# Side-chain replacements in a minibinder against a Eubacteriales multidrug transporter

The target is a multidrug transporter from Eubacteriales, possibly a single domain of it, with this sequence: MQEQRFTKRDWALFRSKIGSWQEAYMGRLCDEYIELLSGDGDPSEKFWKLDKRIRSDKRNPGVQLEMTRTNFIYNIIALINNDVISIEALEDFSDELKETVKALLERQNWNCSDEE

The starting design is a minibinder of 76 residues: SLTKKERKIENQAFNFFEYFVEENVAGFSKEKKKEALRKRAKFFVKYFTAQGGDEARIKKIVERALQKMIAKVDAQ

Here is the predicted structure of the unmutated complex.
């Protein structure tokens, strides 16, 4: 059985870090919103562009995600793929977790079956 | 037909299904593996939809990947 391959420490560490990762990401989003609102253009266009951006960004894992142990590895992959964190953010995690993340990211790049 | 971006999502979904089978249900019979895969597909639909994209399109893409993995399980 492989459902327990990640340590309790890894899961606890993820729970302790996710808030700060999301806060940093949302800080970057807020900077983008400020730039959007500060630009030239009609106020109504800016208002509706911001609304559309926030609706879209709310789905990003850097803003919210489903926190369960079974989704742990996939959530980390999503955070990296969406540039919320880099692989280096995992430095304090177990080697087993880091190796699993690297393998899944590498497989995603090597598996080009639809292009063949 | 699928766009290039949608094909990458299908490949990623297939890799996730493959990882799931290898790491979570490796000892299951073929029929139990397929049942577990069908249940897991619901999570992957939510996963990819949450990262952007049309849910109806994502469902079709994940279903394509699911059927490829089911076929691989049957071939063993």
């Amino acid at each position: 059985m492989q459902e327990q391959r990640f340590t309790k420490r890894d899961w606890a560490l993820f729970r302790s870090k996710i808030g700060s990762w999301q806060e940093a990401y949302m800080g970057r989003l807020c900077d983008e919103y400020i730039e959007l609102l500060s630009g030239d253009g009609d106020p109504s266009e800016k208002f509706w562009k911001l609304d559309k951006r926030i609706r879209s960004d709310k789905r990003n894992p850097g803003v919210q995600l489903e926190m369960t142990r079974t989704n742990f590895i996939y959530n980390i992959i999503a955070l990296i793929n969406n540039d919320v964190i880099s692989i280096e953010a995992l430095e304090d995690f177990s080697d087993e977790l880091k190796e699993t993340v690297k393998a899944l990211l590498e497989r995603q790049n090597w598996n080009c079956s639809d292009e063949e | 037909s699928l766009t290039k971006k949608e094909r990458k999502i299908e490949n990623q979904a297939f890799n996730f299904f493959e990882y799931f089978v290898e790491e979570n249900v490796a000892g299951f019979s073929k029929e139990k593996k397929k049942e577990a895969l069908r249940k897991r597909a619901k999570f992957f639909v939510k996963y990819f939809t949450a990262q952007g994209g049309d849910e109806a399109r994502i469902k079709k893409i994940v279903e394509r990947a699911l059927q490829k993995m089911i076929a691989k399980v049957d071939a063993q």

The site on the target is largely helical. One stretch presents Thr70, Asn71, Ile73, Tyr74, Ile77, Ala78, Asn81 and Asn82, and another presents Thr100, Leu104, Arg107, Gln108 and Asn109. Arg59 and loop residues near both ends of the target chain, including Gln2, Arg5, Trp110 and Cys112, complete a surface that mixes nonpolar side chains with amides and charges.

All structures and binding effects described here come from computation, and none has been measured. The starting design, which cannot be placed on the target with confidence, serves as the best design so far until a step improves on it.

1. The first step combines the replacements F16H in binder helix 1 and R40A in helix 2, at positions whose contacts are unknown. The pair is predicted to be a setback and is not kept. The variant has no dependable pose either, so contacts cannot explain the result, and the loss of a phenyl ring cannot be separated from the loss of a positive charge.

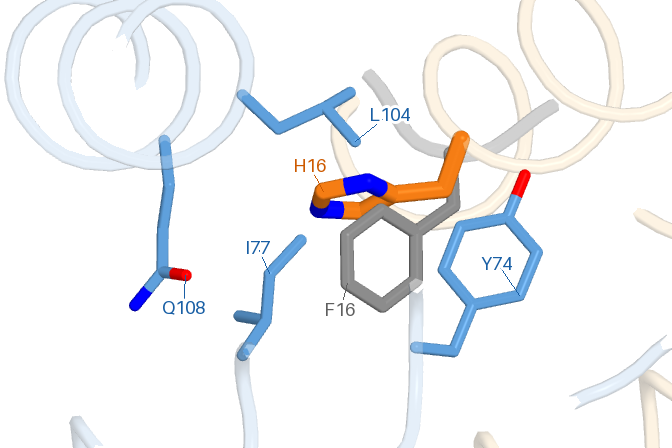
F16H is shown with target Tyr74, Ile77, Leu104 and Gln108, with the old side chain in gray, the new one in orange and the target's residues in blue. Here and below, any dashes link polar atoms that lie close in one sampled model; some don't hold up in repeat predictions, and the text doesn't count them.

2. Y19L in helix 1 and F43Q in helix 2 replace two aromatic residues that have no assigned partners in the starting design. With these replacements, predicted binding goes down, and both are discarded. The binder's placement remains uncertain. One or both rings may supply useful surface, but this step cannot say which.

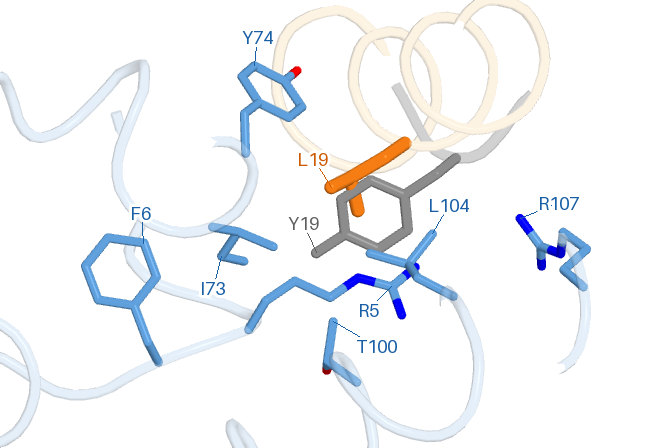
Y19L is shown with target residues including Arg5, Ile73, Tyr74 and Thr100.

3. A50E puts an acidic side chain in place of a helix 2 alanine with no known contacts. Taken on its own, A50E appears binding-neutral in the prediction, so the starting design stays. No reliable pose emerges to show what the glutamate meets.

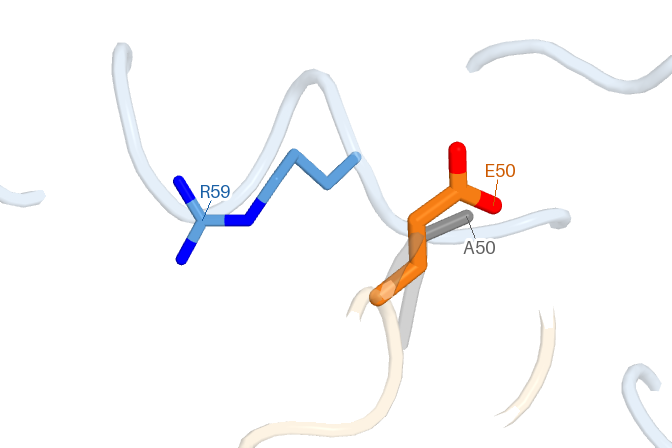
A50E is shown with target Arg59.

4. N24K exchanges a short amide in helix 1, its partners also unknown, for a long, positively charged side chain. Predicted affinity declines from the best design so far, and Asn24 is retained. The complex is still too uncertain to tell whether length or charge is responsible.

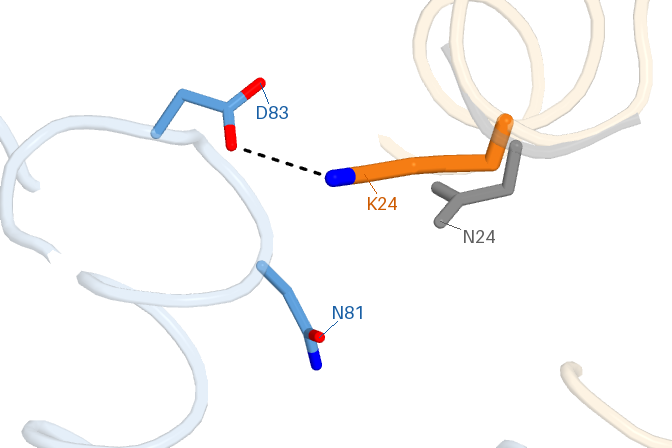
N24K is shown with target Asn81 and Asp83, with the old binder laid onto the new pose.

5. G52T gives a branched side chain to a binder loop position with no established contacts. The replacement is predicted to disfavor complex formation and is dropped. There is no trustworthy pose to interpret, although glycine allows backbone conformations that are difficult for threonine, and the loop may need one.

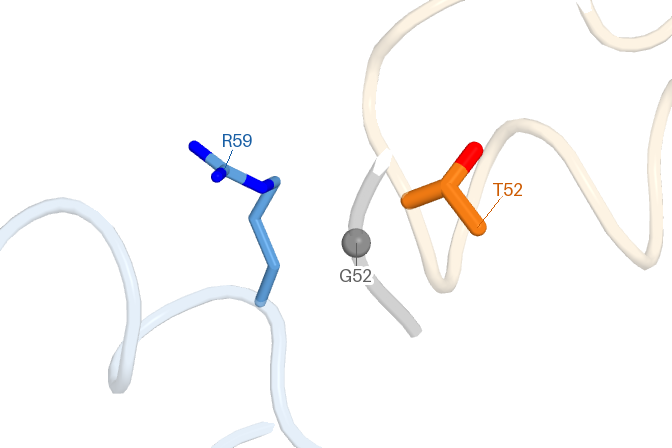
G52T is shown with target Arg59.

6. Q12L and E22Y replace two polar residues of helix 1, neither with a known partner. The pair is predicted to be a large improvement, and both replacements enter the best design so far. The binder now has a defined pose, in which its Leu12 lies against target Ile77 and Gln108 and its Tyr22 makes a backbone hydrogen bond with target Gln2. Leucine plausibly suits the nonpolar Ile77 better than glutamine does, but this step alone cannot divide the credit.

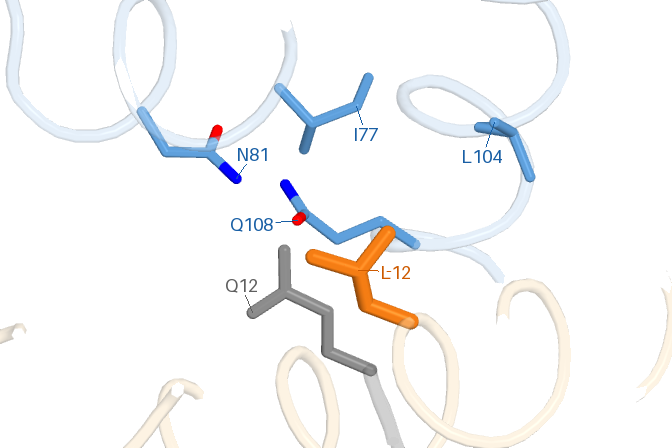
Q12L is shown with target Ile77, Asn81, Leu104 and Gln108.

7. R40F places a phenyl ring in helix 2 where binder Arg40 hydrogen-bonds to target Asn71. With this replacement, predicted binding goes down sharply, and the arginine stays. The variant can no longer be placed reliably. Phenylalanine cannot reproduce the hydrogen bond, which suggests that the position needs a polar group with long reach.

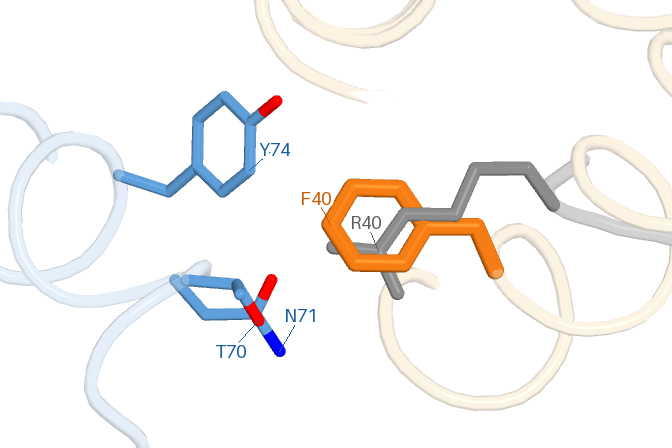
R40F is shown with target Thr70, Asn71 and Tyr74.

8. Y19Q removes a helix 1 ring that rests against target Arg5, Ile73, Tyr74 and Thr100. Taken on its own, Y19Q appears to disfavor modelled binding, and it is not kept. Binder Gln19 only grazes target Phe6, Ile73, Tyr74 and Thr100, while binder Asn15 trades a hydrogen bond to the backbone of target Leu104 for one to target Arg107. A broad ring probably covers this patch better than a slender amide can.

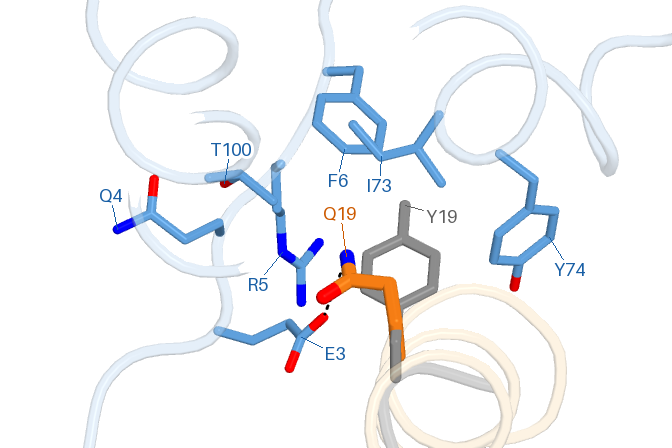
Y19Q is shown with target residues including Arg5, Phe6, Ile73, Tyr74 and Thr100.

9. Y22L replaces the binder tyrosine that makes a backbone hydrogen bond with target Gln2. Predicted affinity shows no real departure from the best design so far, which keeps Tyr22. Leu22 has no persistent contact with the target, and binder Asn15 loses its bond to the backbone of target Leu104. The ring therefore seems dispensable, and the gain in step 6 may owe more to the binder's acquiring Leu12 or losing Glu22.

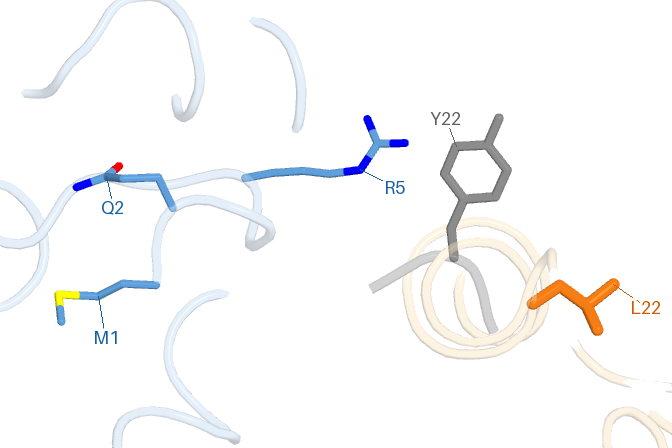
Y22L is shown with target Met1, Gln2 and Arg5.

10. N24Q adds one methylene group to binder Asn24, which makes no lasting contact with the target. The replacement is predicted to favor complex formation and is carried forward. Binder Gln24 packs against target Gln2 and Tyr74, and hydrogen-bonds to both Tyr74 and the backbone of target Thr70. Since the amide is unchanged, the likely benefit is that it now reaches these partners.

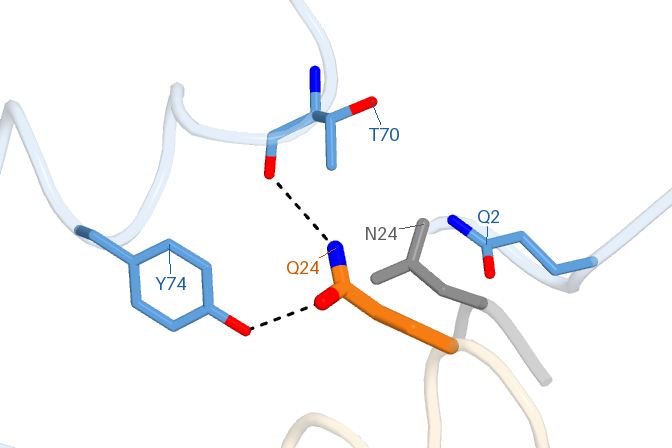
N24Q is shown with target Gln2, Thr70 and Tyr74.

11. Q24H substitutes an imidazole ring for the amide that engages target Gln2, Thr70 and Tyr74. It is predicted to be a large setback, so the binder keeps Gln24. The histidine merely brushes target Thr70, and the hydrogen bonds are gone. Together with the results for asparagine and, in the starting design, lysine, this suggests that the position needs glutamine's particular length and bonding geometry as well as its polarity.

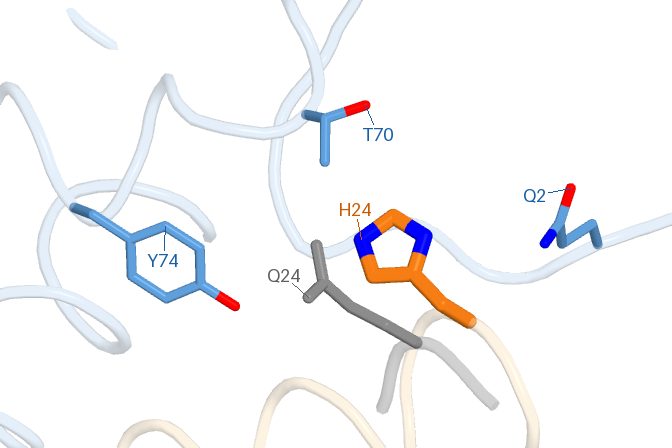
Q24H is shown with target Gln2, Thr70 and Tyr74.

12. N15D and Q51A are made together. Binder Asn15 lies against target Arg107, while binder Gln51 touches target Ala78 and hydrogen-bonds to target Asn82. With both replacements, predicted binding goes down steeply, and neither is kept. The pose becomes uncertain. An aspartate near an arginine might look attractive, but any benefit could be outweighed by the cost of partly burying its charge or by the loss of the glutamine's contacts.

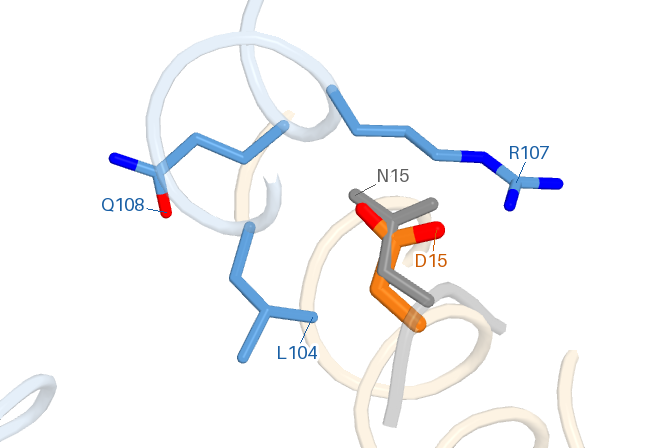
N15D is shown with target Leu104, Arg107 and Gln108.

13. K8R and A50F enlarge binder Lys8, which contacts target Cys112, and binder Ala50, which lightly touches target Arg59 and Asn60. Taken together, they appear to disfavor predicted binding strongly, and both are set aside. No dependable pose remains. Either larger group could crowd the interface, and the neutral result for A50E, obtained without a defined pose, does little to distinguish them.

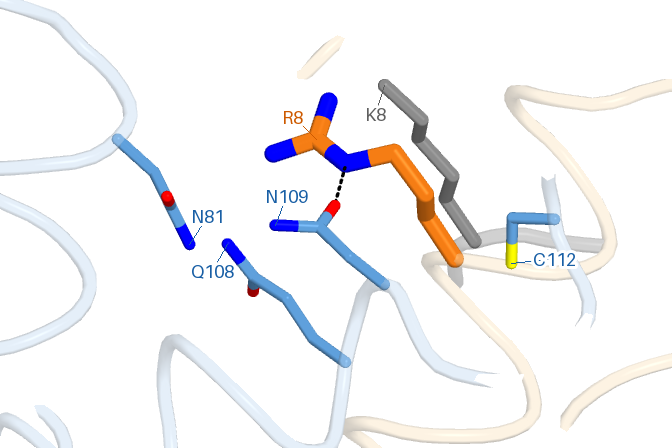
K8R is shown with target Asn81, Gln108, Asn109 and Cys112.

14. L12S puts a small hydroxyl side chain where binder Leu12 meets target Ile77 and Gln108. Predicted affinity declines from the best design so far, and the leucine is retained. Serine keeps only a faint contact with target Gln108. Elsewhere, binder Tyr19 gains contact with target Leu104, but binder Gln51 loses target Ala78 and Asn82. This isolated replacement supports a role for the leucine, probably in covering target Ile77.

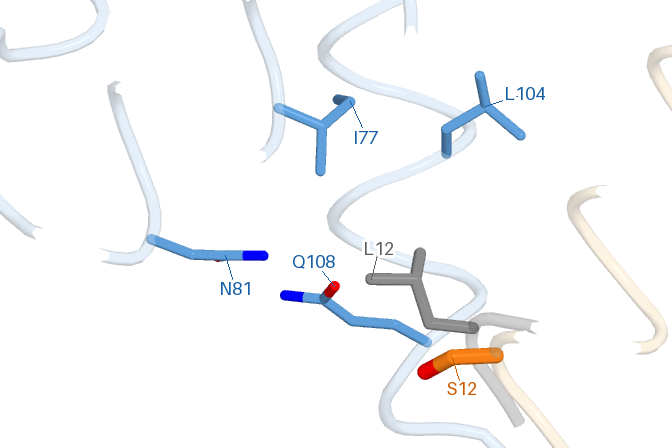
L12S is shown with target Ile77, Asn81, Leu104 and Gln108.

15. Y47Q in helix 2 is paired with I70F in helix 3. Binder Tyr47 packs against target Tyr74 and Ala78 and hydrogen-bonds to their backbone, whereas binder Ile70 has no regular target contact. The pair is predicted to disfavor complex formation strongly and is rejected. The binder loses its defined placement. Removal of the tyrosine's contacts is a plausible cause, but the added ring could also disturb the binder's own fold.

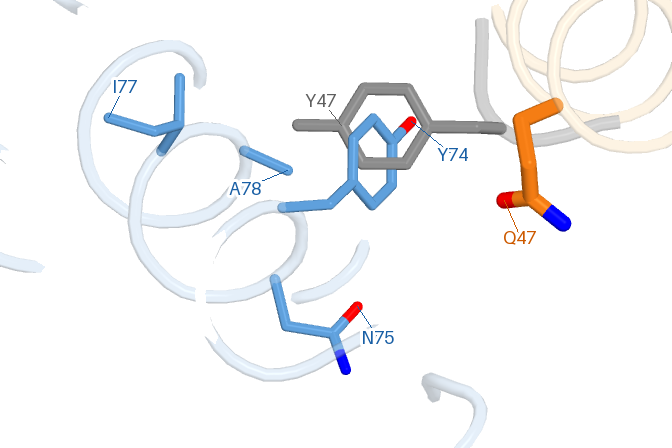
Y47Q is shown with target Tyr74, Asn75, Ile77 and Ala78.

16. F44H changes a helix 2 ring that sits against target Tyr74. It is predicted to be a large setback, and the binder keeps Phe44. The variant has no reliable pose from which to read new contacts. Histidine is aromatic but smaller and more polar, so the position probably depends on a substantial nonpolar surface.

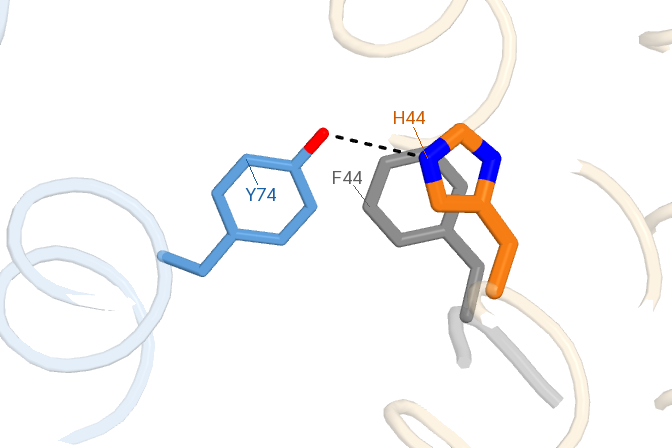
F44H is shown with target Tyr74.

17. G52D adds an acidic side chain at the binder's loop glycine, which has no sustained contact with the target. With this replacement, predicted binding goes down markedly, and the glycine stays. Binder Asp52 just reaches target Arg59, but binder Gln51 loses target Ala78 and Asn82, and binder Tyr19 loses target Arg5. Since threonine also fares worse here, glycine may permit a loop shape that positions the neighboring glutamine.

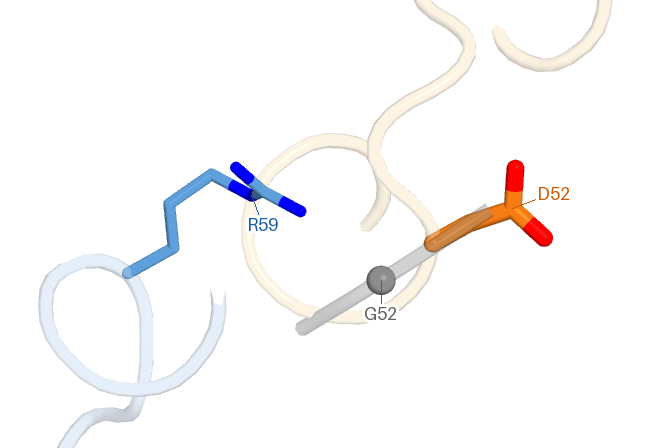
G52D is shown with target Arg59.

18. L12A trims binder Leu12, the partner of target Ile77 and Gln108, to a methyl group. Taken on its own, L12A appears to disfavor modelled binding strongly, and it is not adopted. The alanine still meets target Gln108 but not Ile77. Binder Asn11 loses its packing against target Gln108 and its hydrogen bonds to the backbone of target Gln108 and Trp110. New contacts, from binder Asn11 to target Asn111 and from binder Tyr19 to target Leu104, evidently do not compensate. Both small residues tried here seem too short, and the disturbance of Asn11 may explain why alanine costs more than serine.

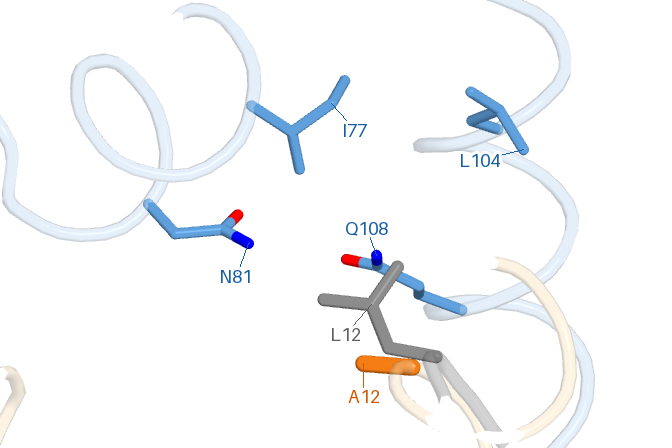
L12A is shown with target Ile77, Asn81, Leu104 and Gln108.

19. N15A trims binder Asn15, which lies against target Arg107, to a methyl group. Predicted affinity shows a large improvement over the best design so far, and the replacement is kept. Binder Ala15 preserves the contact with target Arg107. Binder Phe16 gains target Leu104 and binder Arg7 regains target Cys112, a contact lost in step 10, while binder Lys4 loses target Asp114. Alanine favors helices and has no polar side chain to bury, so it may let helix 1 seat more snugly. That reading is compatible with the decline in step 12, where aspartate occupies this position.

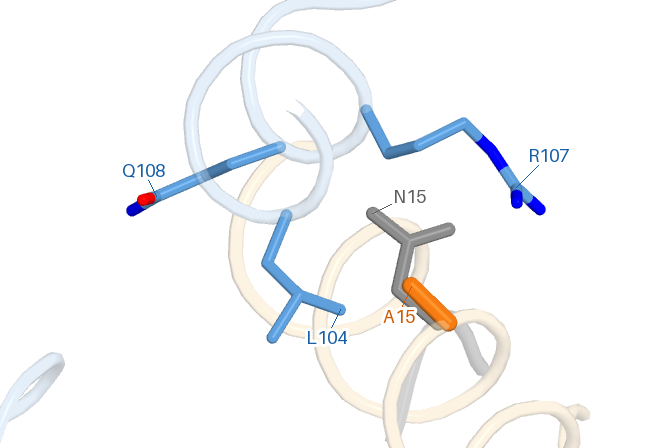
N15A is shown with target Leu104, Arg107 and Gln108.

The best design overall carries Q12L, N15A, E22Y and N24Q. It has a confidently modelled interface and is predicted to bind far better than the starting design.

Its sequence is: SLTKKERKIENLAFAFFEYFVYEQVAGFSKEKKKEALRKRAKFFVKYFTAQGGDEARIKKIVERALQKMIAKVDAQ

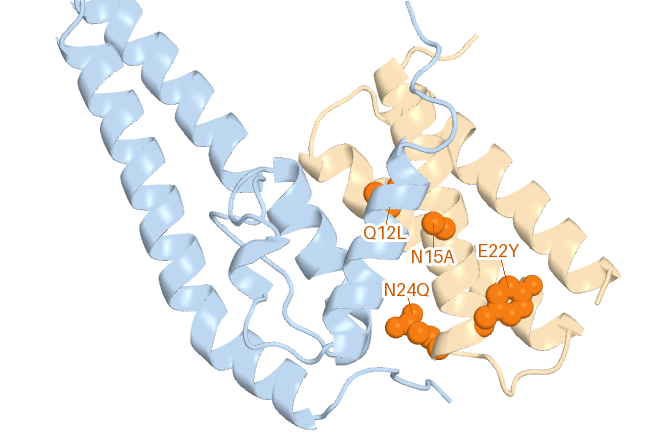
The whole final complex is shown with the target in pale blue, the binder in pale orange and the side chains that differ from the start as orange spheres.

The predictions favor a binder that uses two helices to cover target Tyr74 and its nonpolar neighbors. In binder helix 1, single replacements support a leucine at position 12 to reach target Ile77, a small alanine at 15 beside target Arg107, a broad aromatic ring at 19, and a glutamine at 24 to bond with target Thr70 and Tyr74. In helix 2, they support a long hydrogen-bond donor at 40 for target Asn71 and a nonpolar ring at 44 for target Tyr74. Binder position 22 accepts tyrosine or leucine about equally.

Binder Phe16, Phe43 and Tyr47 also gather around target Tyr74, and binder Gln51 bonds to target Asn82. These seem worth keeping, although each is changed only as part of a pair. The final model adds hydrogen bonds from binder Lys8 and Asn11 to the target segment from Gln108 to Trp110, and salt bridges from binder Glu18 to target Arg107 and from binder Glu23 to target Arg5, none of them tested in isolation.

The predictions argue against shrinking binder Leu12, making positions 19 or 44 more polar, exchanging Arg40 or Gln24 for a ring, and giving Gln51's neighbor Gly52 a side chain, even one that complements a nearby target charge. They favor close nonpolar packing, bordered by polar side chains long enough to reach their partners.